# Editing a minibinder against a JAB domain-containing protein

The target is a JAB domain-containing protein from Pedobacter heparinus.

Target sequence: MIKEVIGHQKTAGCWILLFDNTSLLKHKQKLGTTPTGFGDPRNVLQLSLQHQCLSMVLVSHSLTPYTASRTDLIYNLNLIAAANNISICLLDHIVTYPEGYYSYRDNGLLTYMRN

Starting binder: MKKKKRFLQYAEITVSESEGEDLGTTLTGNFRGYLLIIDEDGNVTEKSVDFTIIEKVPATDDLKELQKQIQKVLKKGEKKLKKLLKKLLKKLEQ

Every structure and binding outcome here is a computational prediction, not a measurement.

## Variant 1

Would T14S/L74F be predicted to loosen the starting binder's grip? No, it tightens, so this becomes the template, the best design so far and the basis for the next comparison.

On the binder's helix, F74 keeps leucine's contacts with target A81 and Y112 and adds L77. The larger ring may cover this hydrophobic patch better, though the edits are not tested separately. Strand position 14 only grazes target N78 either way.

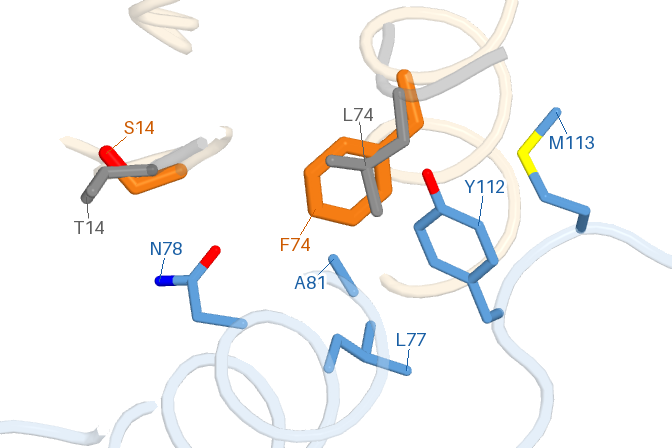
L74F and T14S near target L77, N78, A81 and Y112, with old side chains gray, new ones orange and target residues blue. Only one of the repeated predictions is pictured each time, with dashes for its possible hydrogen bonds; the discussion ignores those that don't recur across predictions.

## Variant 2

Does A11R/K64F/F74P weaken or strengthen predicted binding? It weakens it greatly.

Proline, which tends to disrupt helices, loses target L77 and A81. Binder R11 still touches target N85 but loses alanine's backbone hydrogen bond. These losses probably outweigh binder F64's added contact with target G108.

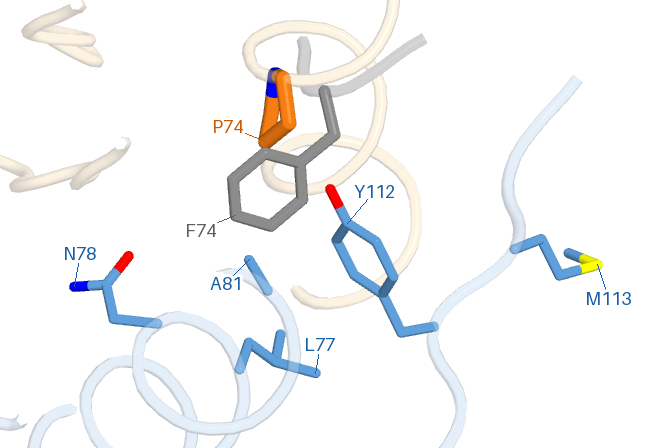
F74P beside target L77, A81 and Y112.

## Variant 3

Is Q71N/F74M predicted to enhance affinity, reduce it or be neutral? It is about neutral, and the template stays.

Binder N71 keeps glutamine's hydrogen bond to the target T111 backbone and adds one to M113. Flexible M74 trades target L77 for N78. A gain and a loss may cancel.

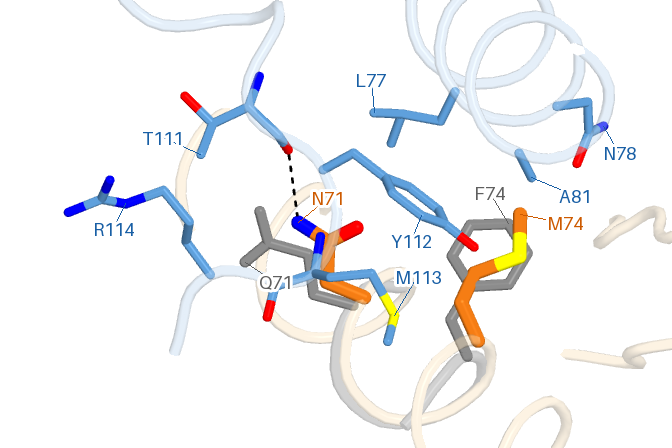
F74M and Q71N near target L77, N78, T111 and M113.

## Variant 4

Would L8E/K56V/L92E cost the binder grip? No, its predicted grip tightens, and this becomes the template.

None of these positions steadily touches the target, and binder E12 loses a salt bridge to target R42, so contacts do not explain the gain. Valine suits strands, and the added negative charge might benefit this lysine-rich binder.

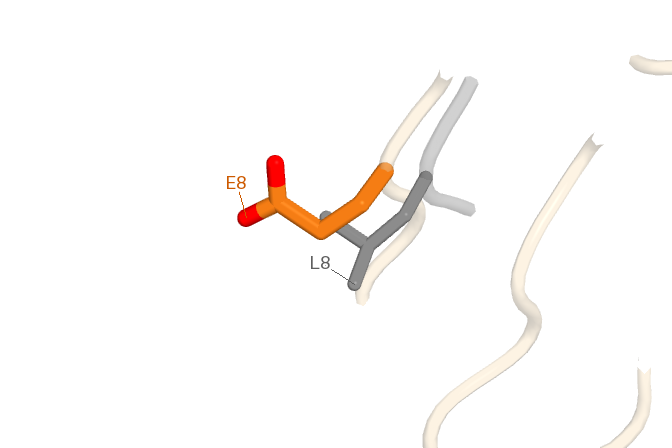
L8E, with no target residue close enough to draw.

## Variant 5

Is the modelled grip weaker or stronger with E12L/V15A? It is weaker.

Strand position 12 still only grazes target R42, and A15 keeps the backbone hydrogen bond to target N78. However, binder Q67 loses packing against target T111, as do Q71 and F74 against Y112. The strand edits may shift the helix.

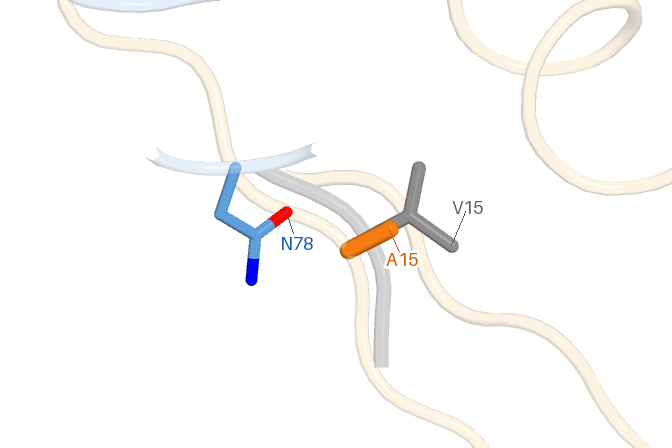
V15A beside target N78.

## Variant 6

How should A11Y/E17I be classed for predicted affinity? As strongly reducing.

No reliable binding arrangement emerges. In the template, binder E17 forms a salt bridge with target R70 and rests against target I74. Isoleucine cannot pair with that charge, and tyrosine may crowd the strand near target N85.

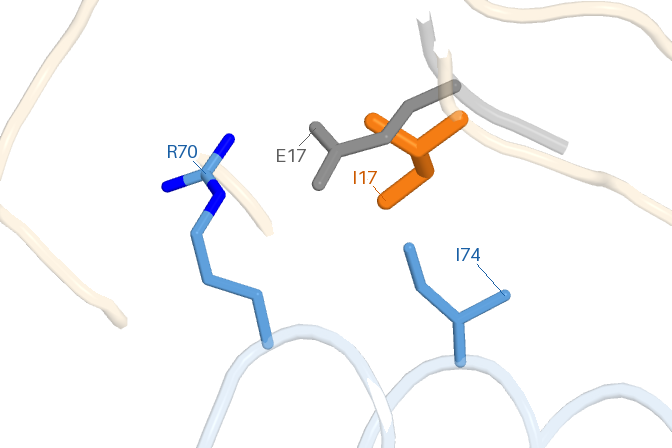
E17I overlaid on the template's pose, near target R70 and I74.

## Variant 7

Would I70W/K75Q be expected to loosen the grip? Yes, greatly.

Binder W70 touches target I74 and L77 as isoleucine does, but binder L63 and Q67 lose target L73, suggesting that the bulky ring displaces the helix. Binder Q75 also gives up lysine's contact with target M113.

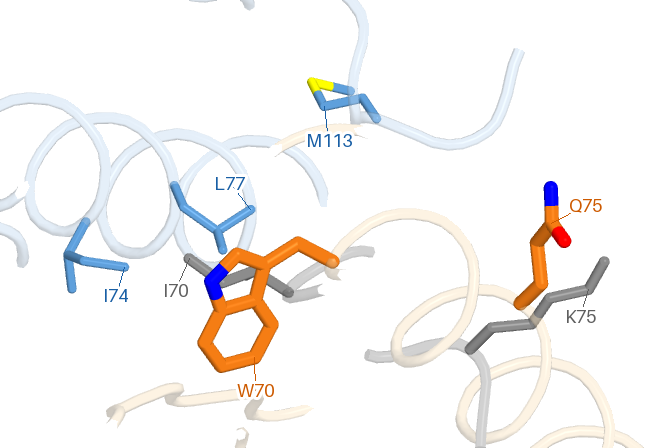
I70W and K75Q near target I74, L77 and M113.

## Variant 8

Does E17Q/F74Y weaken or strengthen the predicted grip? It weakens it sharply.

Binder Q17 reduces the salt bridge with target R70 to a hydrogen bond. Y74 keeps the ring's contacts and adds hydrogen bonds to target L77 and N78. These may not repay the lost charge pairing or the cost of burying a hydroxyl.

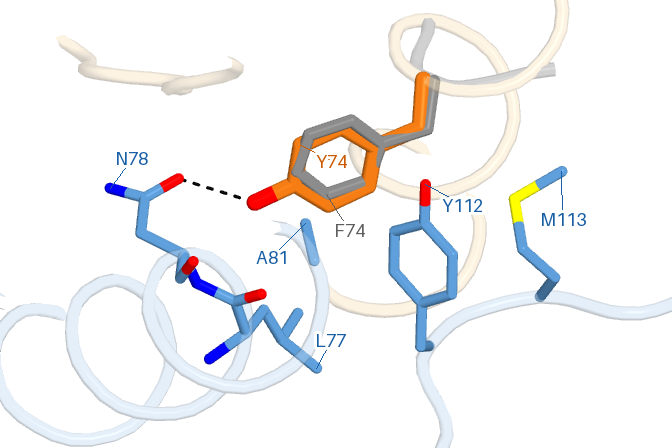
F74Y among target L77, N78, A81 and Y112.

## Variant 9

Is E17F/L63Y enhancing, reducing or neutral for computed affinity? It is strongly reducing.

The binder cannot be placed with confidence. Phenylalanine offers no charge to target R70. Tyrosine may be too large for the helix site where leucine nestles among target A68, S69, R70, L73 and L109.

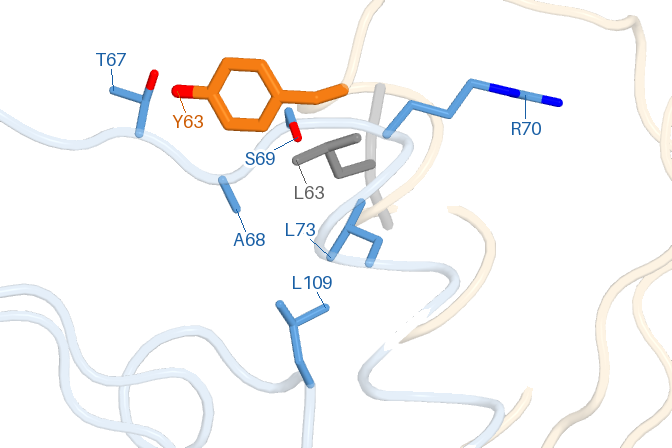
L63Y near target A68, S69, R70, L73 and L109.

## Variant 10

With Q9E/E17K/K75W, would the binder lose grip? Yes, the predicted loss is large.

The binding arrangement becomes uncertain. Binder K17 would put a positive charge beside target R70, making repulsion a likely cause. W75 adds bulk where lysine meets target M113, while position 9 has no stable contact in the template.

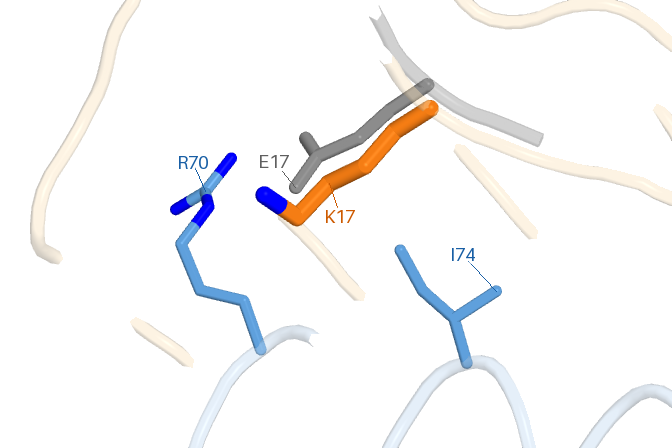
E17K overlaid on the template's pose, near target R70 and I74.

## Variant 11

Which way does A11E/L66I/E78F move predicted binding? It weakens it.

Binder E11 gains a salt bridge to target R114 but loses the backbone hydrogen bond to N85. Binder F78 lies against target Y112 and R114 but loses glutamate's hydrogen bond to Y112. I66 keeps leucine's contacts with target R70 and L73, so the lost bonds are the more visible suspects.

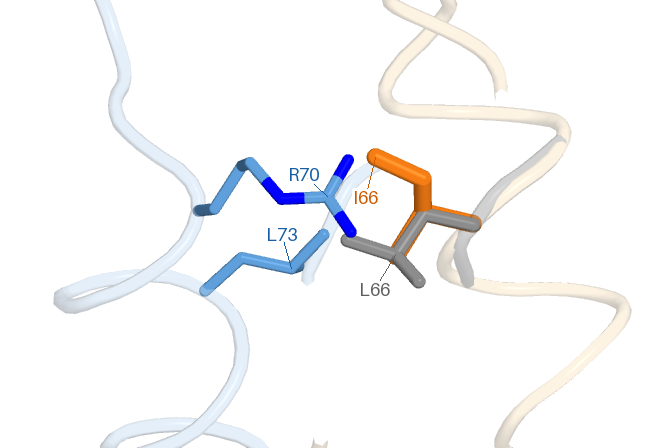
L66I beside target R70 and L73.

## Variant 12

How does Q71N/L89K classify for predicted affinity? It is enhancing, and becomes the template.

Binder N71 again hydrogen-bonds to the backbone of both target T111 and M113, although binder K75 loses M113. The shorter amide seems to suit this loop. Position 89 lies off the interface, but its edit may contribute too.

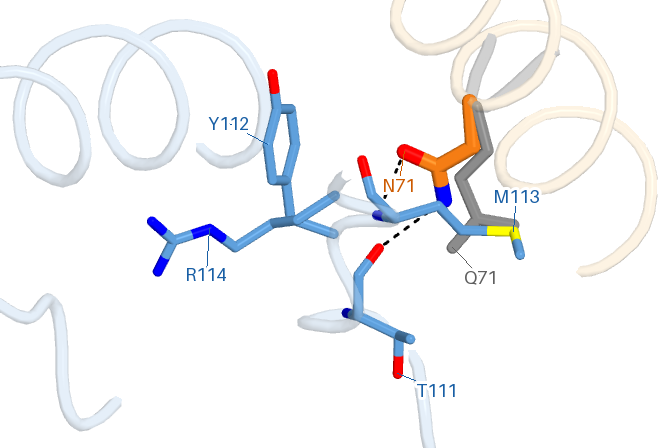
Q71N beside target T111, Y112 and M113.

## Variant 13

Would F74W/E78I loosen the modelled grip? Yes, it would.

Binder W74 reaches the same target residues as phenylalanine, so its extra bulk adds no new partner. Binder I78 touches target M113 but cannot hydrogen-bond to Y112, a loss shared with variant 11.

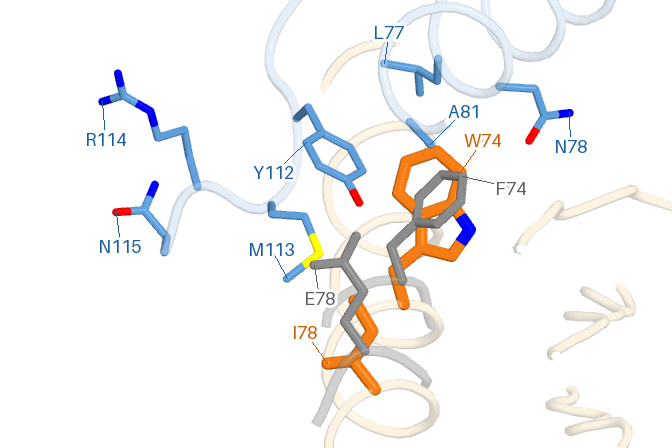
F74W and E78I near target L77, A81, Y112 and M113.

## Variant 14

Does Y10N/V15H/Q67I weaken or strengthen expected binding? It weakens it greatly.

Binder I67 keeps glutamine's packing but loses its hydrogen bonds to the backbone of target G108, L110 and T111. H15 touches target I74 and loses the backbone bond to N78. Both helix and strand thus appear less anchored. Position 10 only grazes target N85 either way.

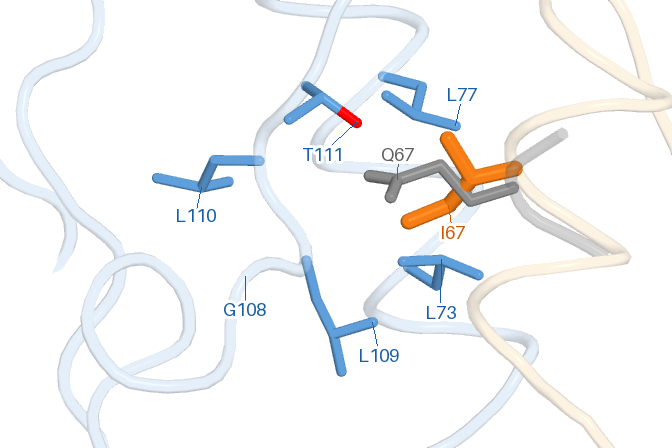
Q67I near target L73, G108, L110 and T111.

## Variant 15

Is L63M/Q67H predicted to be enhancing, reducing or neutral? It is roughly neutral, so the template stays.

Binder M63 loses target L73 and L109, but H67 touches both and adds L77. Histidine keeps the hydrogen bond to the target T111 backbone, though not to G108 or L110. Its compact polar ring may offset the losses.

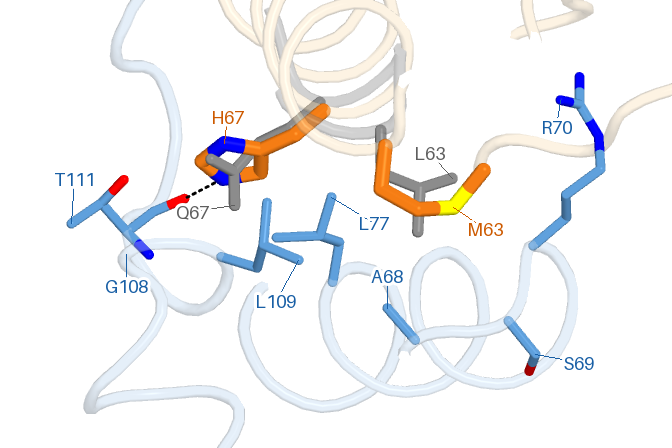
Q67H and L63M near target R70, L77, L109 and T111.

## Variant 16

Would the predicted grip slip with Q67W/I70Y? Yes, by a large margin.

Binder W67 bonds to the target T111 backbone as histidine does, and Y70 still meets target I74 and L77. Yet binder N71 loses its hydrogen bonds to the target loop, and L63 loses target L109. The large rings probably crowd their neighbours out of position.

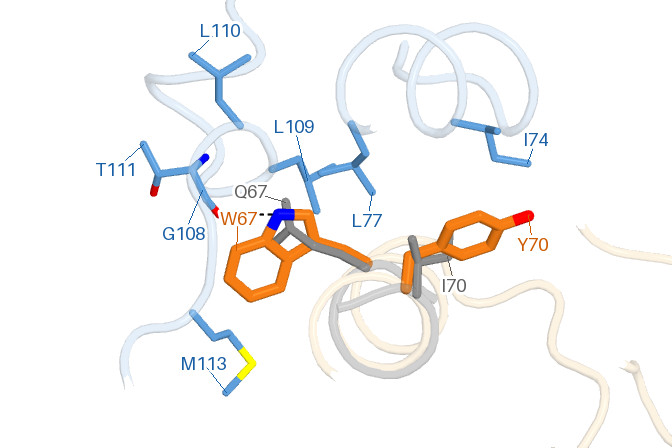
Q67W and I70Y near target I74, L77 and T111.

## Variant 17

Is computed binding weaker or stronger with E17K/Q67T? It is far weaker.

No dependable complex is predicted. Lysine again would face positively charged target R70, and threonine is probably too short to reproduce glutamine's bonds to the target loop.

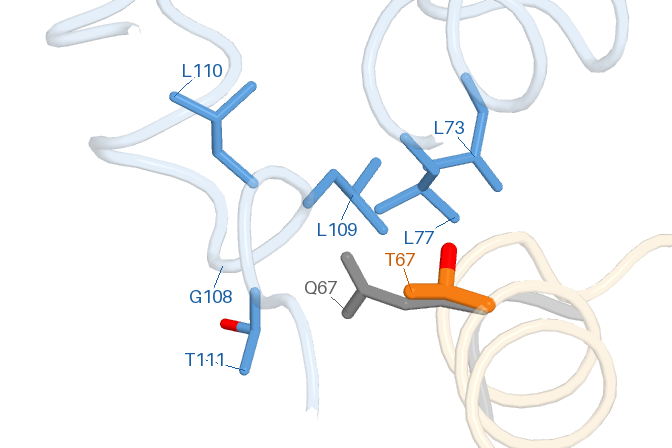
Q67T overlaid on the template's pose, near target G108, L110 and T111.

## Variant 18

Where does Q67L/I70H fall for predicted affinity? It is reducing.

Binder L67 lies against target L73, L77 and L109 but cannot hydrogen-bond to the loop. Binder H70 keeps isoleucine's partners, target I74 and L77, though a polar ring probably suits them less.

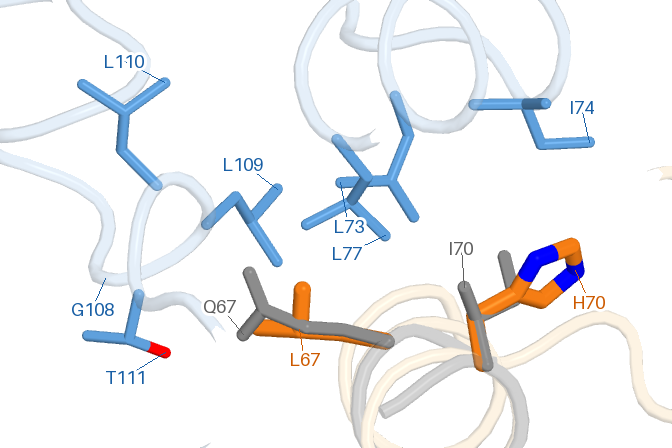
Q67L and I70H near target L73, I74, L77 and L109.

## Variant 19

Would E17Y/F74Y be predicted to lose grip? Yes, severely.

The binder's placement is unreliable, so the new contacts are unknown. As in variant 8, it gives up the charge facing target R70 and adds a hydroxyl at the patch around target A81. Either could contribute.

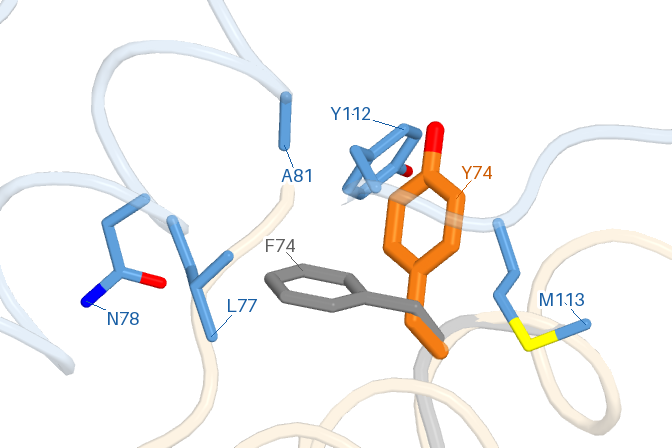
F74Y overlaid on the template's pose, near target L77, A81 and Y112.

## The final design

The best design is variant 12, carrying L8E/T14S/K56V/Q71N/L74F/L89K/L92E. It is predicted to bind far better than the starting binder, with a confidently modelled interface.

Final binder: MKKKKRFEQYAEISVSESEGEDLGTTLTGNFRGYLLIIDEDGNVTEKSVDFTIIEVVPATDDLKELQKQINKVFKKGEKKLKKLLKKLKKKEEQ

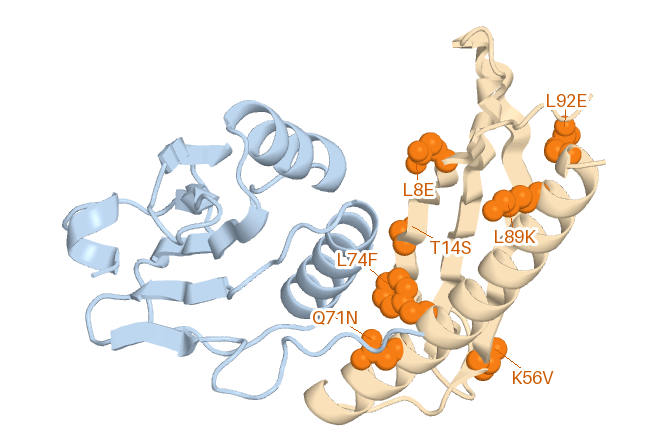
The final complex, with the target pale blue, the binder pale orange and side chains that differ from the start as orange spheres.

## What this target wants

Because edits come in groups, each position's preference is an inference.

Most consistently, the predictions favor glutamate at binder position 17, opposite target R70. Every variant replacing it fares far worse. They also favor keeping A11 and V15, whose backbones bond to target N85 and N78. Binder T60's backbone likewise bonds to target R70.

Along the binder's helix, they favor medium-sized hydrophobic side chains at 63, 66 and 70, against target L73, I74 and L77 and the aliphatic part of R70. Phenylalanine at 74 suits the patch around target A81 and Y112, with methionine apparently tolerable.

Facing the target loop from G108 to M113, they favor hydrogen bonding: glutamine or perhaps histidine at binder position 67, asparagine at 71 and glutamate at 78.

The predictions discourage losing the negative charge at binder position 17, large rings at 63 or 70, purely hydrophobic side chains at 67 or 78, and proline, tyrosine or tryptophan at 74.